How does a small protein grip a surface that is partly oily and partly charged? At this site, neighbouring helices present valine, leucine, alanine and glycine among arginines and glutamates. A binder has to cover the nonpolar atoms without stranding the charges beside them.

Our target is an SGNH hydrolase-type esterase domain-containing protein from Actinomycetes: MSRDLRMCFIGDSFVQGIGDPEHRGWVGRVLQATCGDVTAFNLGIRRNTSEDVLRRCWREVAPRTLPDADNRLVVSFGSNDMVEEEGKVRVAPSRCVGNLTSLLDGCRQRAIGALVVGPPPVVDAGEGHLRRTSQLAEEMAALCRSRHVPFIATTQTLACDPAWTREALAGDGAHPGSAGYHRLTDIVLAGRWHEWTARPGQ

We start from this 72-residue minibinder: SNAGEQARTLRGFYDRLAAMRGGRKPITRAEDDQFLNDLKEAKQAGLVALEEYIDVLSALNALKNELEALAR

The predicted pose of the binder on its target:
């Protein structure tokens, strides 16, 4: 009997794939490289913080799951949390990690397999944002270890990637194009993605 | 910092959680913010290791959910 693998991808503009002229982002490209049938739902929303994602998560994910399916949730946020408005981050790092904790515990309670993709850097947000986002990613990784959830780090590698940085600067300062999203795709596929998708659910 | 101070600091956070549990009312936004800030400062000062920071944060989140459910 074949496995009914159903995946929701939730997060911000990078999950949405904003900036990609091919309209796939990294989500579409990762799915294209994934063996077998996958029913997938892209739930990325521009500018969303961890608080925004947590607020809507179960309302949006629940209708896209099935009781007898292998239901999965791929989570990526934090870049917007670390943006400063009026001298303060939009969401404090410890609160962002708390929001992720609630989300991962909610996945466990609902028998949904979770994977976390770390926050990408926002190129034009400067070195302070990169430093804060890198520190946040370390805390997210520690949380994911404690919950036995795969975590795929992205922040440092993309900050040094010429395709990511050049395409973002050529565009709106934040979002890459096709090459930058290919690079993020490569990072995800080189992480625990294939191992995680091959593993039976529950 | 020394091992004694680290142990007292960590125990202090769990004592605060126990006190809030005993109050049987939802944690206010101000209490939540103060707790999170104190925990961040303790981590920055080396008084709470990364794994301990995650454990305390997890315990706070669980307590917030418990107290919200009681208030309903």

Every structure and every change in binding here is computed, and none has been confirmed by measurement.

The binder uses its second and third helices. From the second, D32 and D33 form salt bridges with target R95, L36 rests against S94 and R95, and K43 pairs with E139. From the third, L50, Y53, I54 and L57 cover target S94, V97, E139, A142 and L143, while E51 and S58 reach R145 and R147. Each candidate is made from the best design so far, the template, and compared with it.

For L50F+L57F+N61D, the model expects binding to fall sharply. In the template's third helix, L50 lies against target E139 and A142, L57 against S94 and V97, and N61 hydrogen-bonds to the backbone of G98. The candidate has no reliable placement on the target. The rings may be too bulky, and aspartate cannot donate a hydrogen bond as asparagine can, but we cannot separate these effects.

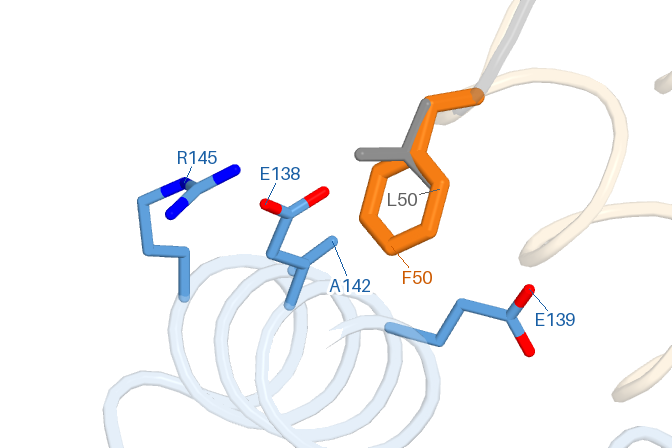
L50F laid onto the template's pose near target E139 and A142, with the old side chain gray, the new one orange and target residues blue. In every panel, a dashed line is a polar contact in that particular model; the text follows the consensus of the predictions, so the two can differ.

Note that N37D+N61T is expected to strengthen the complex. Position 37, in the second helix, makes no lasting target contact with either side chain. T61 gives up the bond to target G98 and settles against T101 and S102, which may suit its compact, branched shape. Binder L36 also gains a backbone hydrogen bond to S94, and K40 meets P93. Neither mutation is tested alone, and both enter the template.

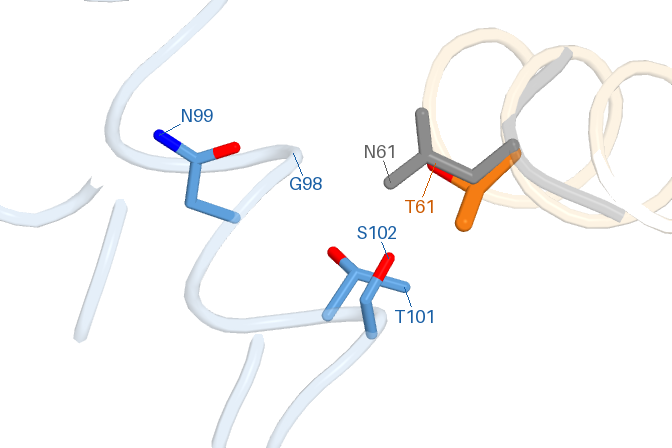
N61T beside target G98, T101 and S102.

Swapping in I54K should leave a much weaker binder, by prediction. I54, on the third helix, covers target A142 and L143, and with lysine the model finds no dependable pose. The likely cost is putting a charge on a nonpolar patch, with target R145 nearby. We keep isoleucine.

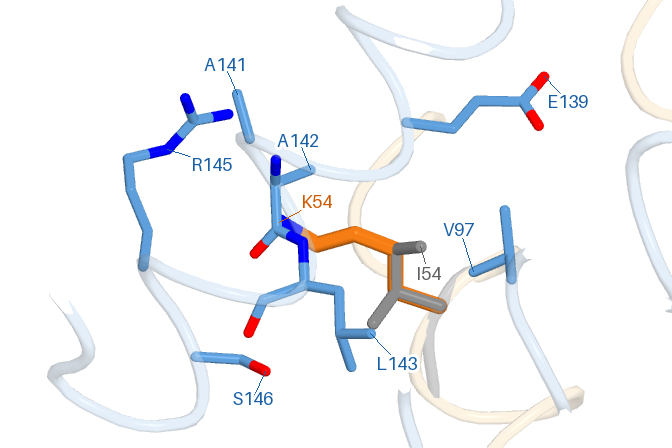
I54K laid onto the template's pose near target A142, L143 and R145.

For L57W+S58K, the predicted outcome is a large loss of affinity. Binder L57 was touching target S94 and V97, and S58 was hydrogen-bonded to R147. Now the docking is uncertain. Tryptophan may crowd the leucine's space, and lysine may be repelled by the arginine.

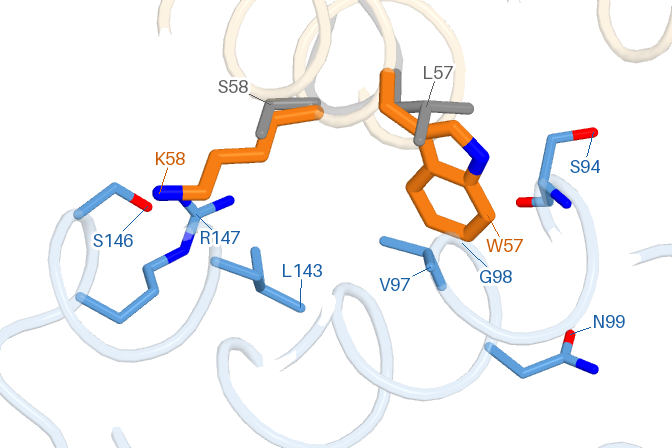
L57W+S58K laid onto the template's pose near target S94, V97 and R147.

With R29Q+E51A+Y53W, the modelled interaction is badly undermined. R29, in the second helix, was paired with the target's E51 and lay against R95. The binder's own E51 bridged to R145, and Y53 packed on S94 and E139, hydrogen-bonding to the latter. No convincing complex emerges. Removing those charges and the tyrosine hydroxyl together could explain it, and the template stands.

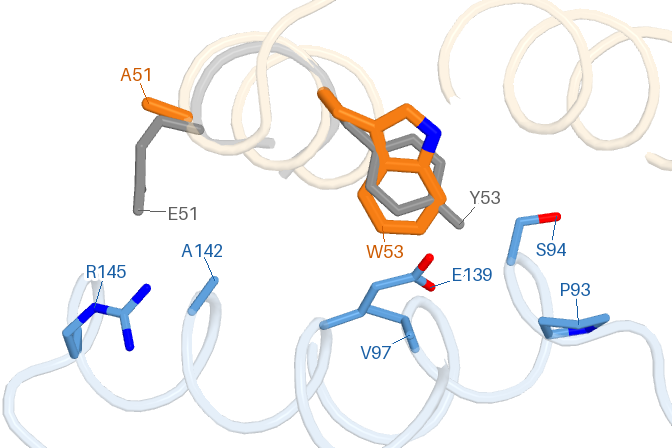
Y53W and E51A laid onto the template's pose near target S94, E139 and R145.

There is reason to expect that E51D+I54V makes binding much weaker. Each side chain is one carbon smaller. Binder V54 still touches target A142 and L143, but D51 only grazes A142 and R145, and the salt bridge is gone. Binder K40 also leaves P93. Reach seems to matter as well as charge, although the smaller valine may share the blame.

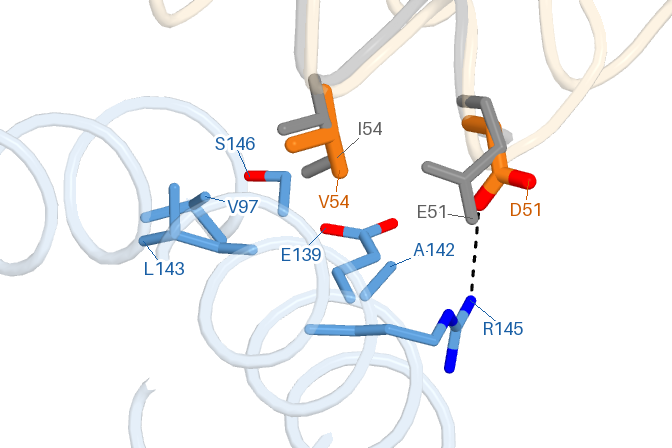
I54V and E51D beside target A142, L143 and R145.

For L57S+S58Y, the model expects binding to drop steeply, and it cannot place the binder with confidence. Serine offers little to replace leucine's cover of target V97, while tyrosine puts a large ring where a small hydroxyl met R147. Either could be responsible.

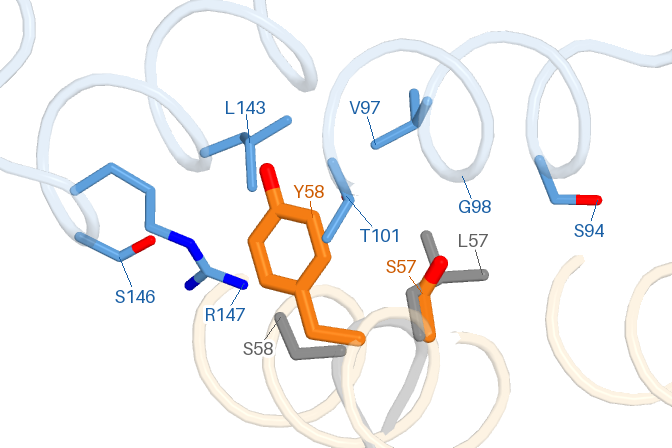
S58Y and L57S laid onto the template's pose near target V97 and R147.

Note that R29K+T61D is expected to weaken the complex greatly. Binder R29 had its salt bridge with target E51, and T61 sat against T101 and S102. The candidate has no trustworthy pose. Lysine keeps the charge, but aspartate is costly to shield from water. Both candidates carrying D61 so far fare badly, though always with other mutations present.

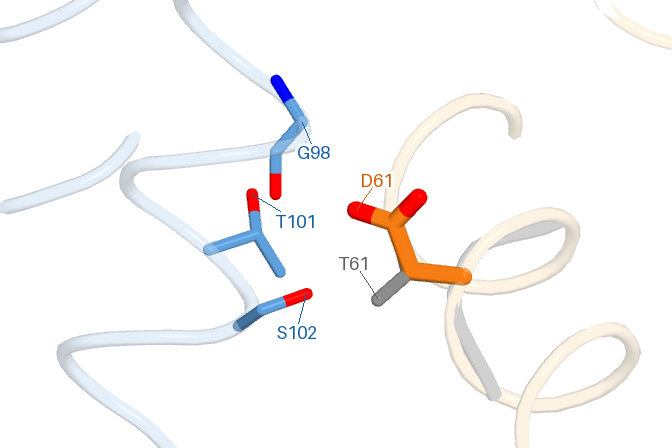
T61D laid onto the template's pose near target G98, T101 and S102.

Swapping in I54F is predicted to give a stronger binder. The ring keeps target A142 and L143 and extends to V97 and S146, plausibly covering more of the nonpolar patch. The whole binder shifts. Its E51 gains a hydrogen bond to S146, D55 pairs with R147 and L57 meets G98, while R29 leaves target E51 and R95. We carry F54 forward, along with this new pose.

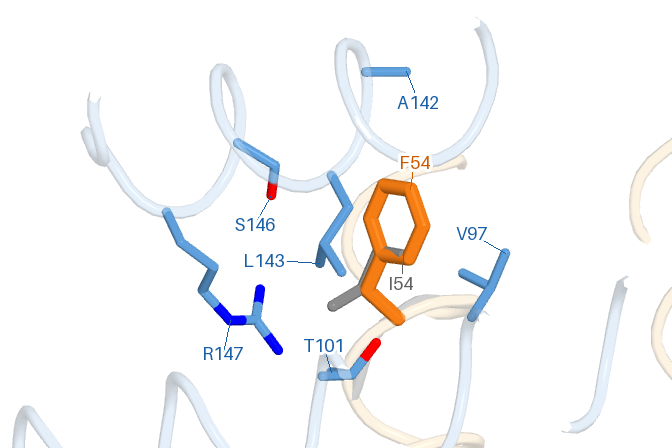
I54F near target V97, A142, L143 and S146, with the old binder laid onto the new pose.

For N65S, the prediction is a large loss of affinity. N65, toward the end of the third helix, only brushes target L54, and serine makes no steady contact. Binder K64 comes close to the like charge of R95, but these small changes do not explain so large an effect. N65 stays.

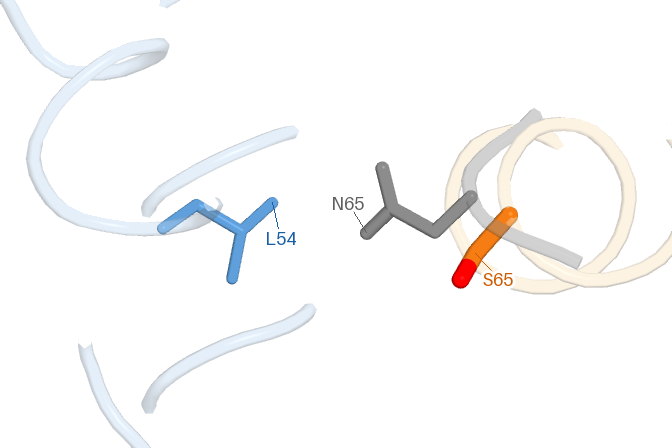
N65S near target L54.

With E51K+F54I, the computed interaction is severely undermined. Binder E51 was holding target S146 and R147, and F54 spanned the patch from V97 to S146. No reliable pose remains. Lysine facing arginine is an obvious suspect, but the ring is lost at the same time.

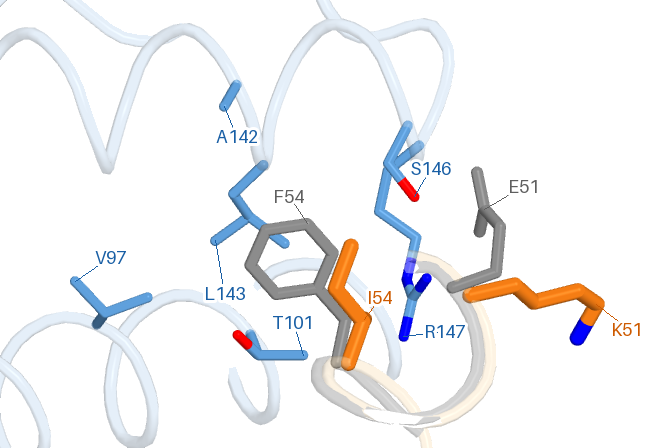
F54I and E51K laid onto the template's pose near target L143, S146 and R147.

There is reason to expect that D32E+E68K+R72K makes binding far weaker. In the second helix, E32 keeps the salt bridge to target R95 and also packs against it. Binder E68 had only skimmed target R55, and neither new lysine near the C-terminus makes a steady contact. Binder D33 gains a bridge to R95, but L36 loses S94, and T61 loses R95 and G98. Perhaps the longer acid nudges the helices out of place, though the cause is unclear.

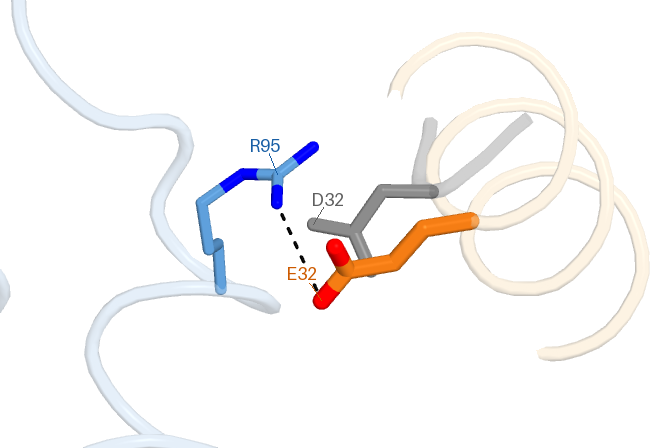
D32E beside target R95.

For L57E+L60K, the model expects binding to fall a long way. On the third helix, L57 covered target V97 and G98, and L60 lay at the fringe of R95. The placement is now uncertain. We can infer that an acid is a poor cover for valine and that lysine is an unwelcome neighbour for arginine, without knowing which matters more.

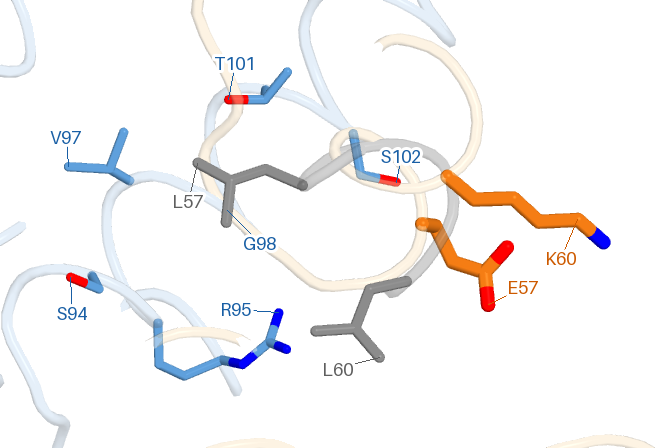
L57E+L60K laid onto the template's pose near target R95, V97 and G98.

Note that S58L+L60Y is expected to strengthen the complex. In the shifted pose, binder S58 was hydrogen-bonded to target D105. Leucine trades that bond for broader packing on T101, S102 and D105. Y60, like the leucine before it, hardly reaches R95. Binder K40 gains a salt bridge with E139, and K64 lies against R95 despite their like charges. Both mutations join the template.

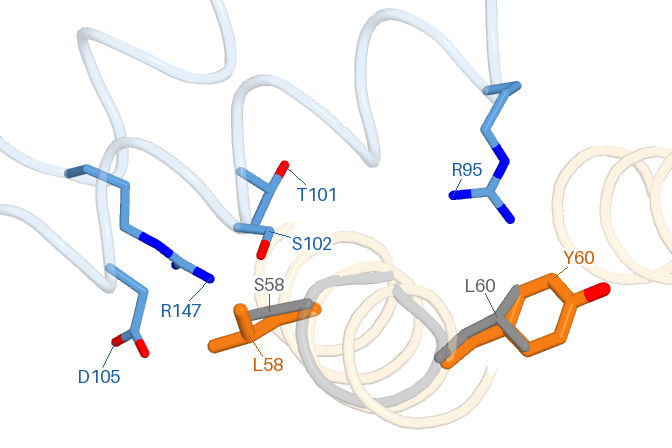
S58L+L60Y near target R95, T101, S102 and D105.

Swapping in F54I is predicted to leave a much weaker binder. F54 was resting on target A142, L143 and S146, and with isoleucine there is no dependable pose. Isoleucine served in the earlier arrangement, so the ring seems to be a requirement of this particular template.

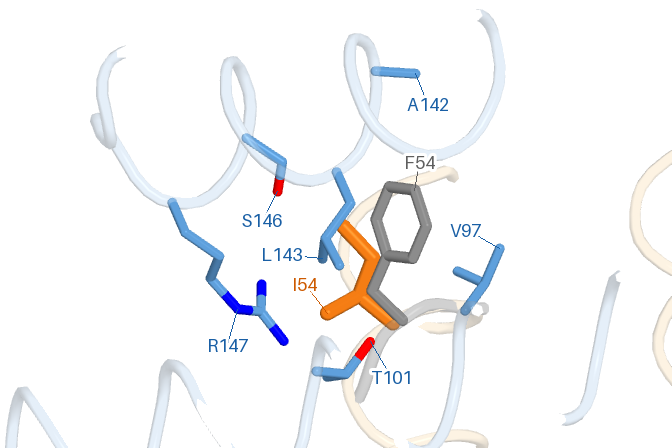
F54I laid onto the template's pose near target A142, L143 and S146.

For K40Y, the predicted outcome is a heavy loss of affinity. K40, on the second helix, was paired with target E139, and the candidate cannot be docked with confidence. A neutral ring cannot replace that salt bridge, which may be important in this pose.

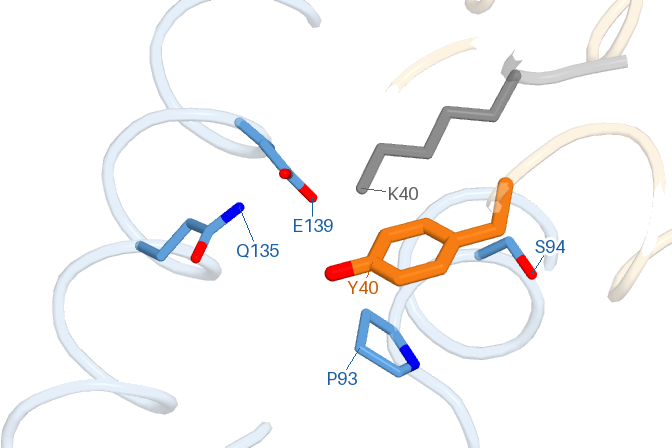
K40Y near target P93, Q135 and E139.

With L58S, the modelled interaction is strongly undermined. Binder S58 recovers its hydrogen bond to target D105 and touches T101, but no longer covers S102. Binder K40 loses E139, L57 loses V97 and R29 loses a bond to the backbone of V89, although D33 gains a bridge to R95. Since Y60 is still present, leucine appears to contribute in its own right here, and we keep it.

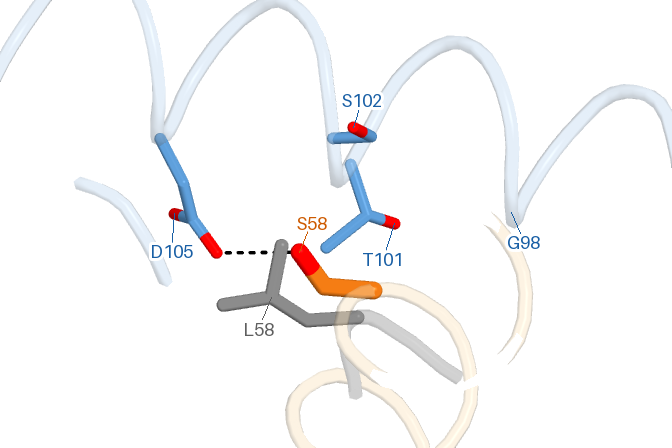
L58S beside target T101, S102 and D105.

There is reason to expect that K40Y+F54I+L58S makes binding stronger. Yet each of these mutations alone was predicted to be very damaging to the same template. Together they shift the pose. Binder Y40 packs on target P93, where a ring can lie against proline. I54 covers A142 and L143, and S58 bonds to R147, as at the start. Binder E51 leaves S146 and R147 for R145, D33 pairs with R95, and R29 exchanges V89 for R95 and target E51. Apparently F54, L58 and K40 suit one way of docking, while I54, S58 and Y40 suit another.

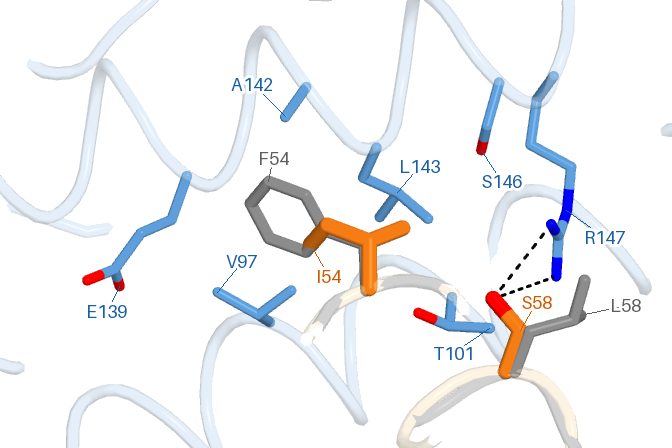
F54I and L58S near target A142, L143 and R147, with the old binder laid onto the new pose.

That candidate is the best overall. It differs from the start by N37D+K40Y+L60Y+N61T, its interface is confidently modelled, and it is predicted to bind far better than the starting design.

Here is its sequence: SNAGEQARTLRGFYDRLAAMRGGRKPITRAEDDQFLDDLYEAKQAGLVALEEYIDVLSAYTALKNELEALAR

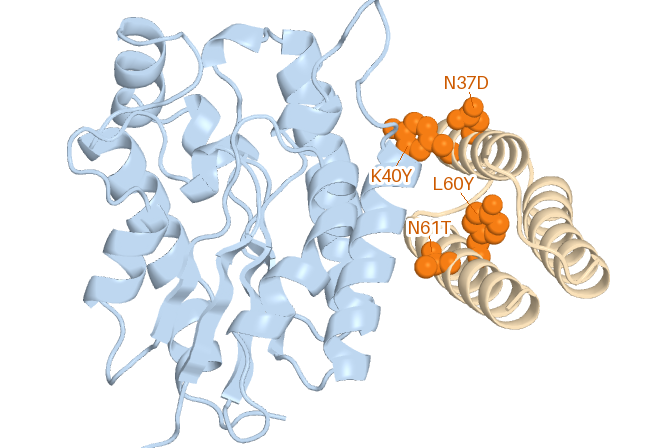
The whole final complex, with the target pale blue, the binder pale orange and side chains that differ from the start as orange spheres.

So what does this target want? The predictions favor a nonpolar centre, with binder L50, Y53, I54 and L57 covering target S94, V97, G98, E139, A142 and L143, and L36 against S94 and R95. Around it they favor complementary charges: D32 and D33 for target R95, K43 for E139, R29 for target E51, and a full-length glutamate at binder position 51 for R145. At the edges, binder T61 fits against T101 and S102, and Q44 hydrogen-bonds to Q135.

The predictions argue against lysine at binder position 54 and against losing N65. Less firmly, since these mutations come in groups, they argue against replacing L57, putting aspartate at 61, or shortening, removing or reversing the charge at 51. Above all, they favor choosing positions 40, 54 and 58 together. Lysine, phenylalanine and leucine support one modelled pose, while tyrosine, isoleucine and serine support the best one, so a side chain has to be judged alongside the others that set the pose.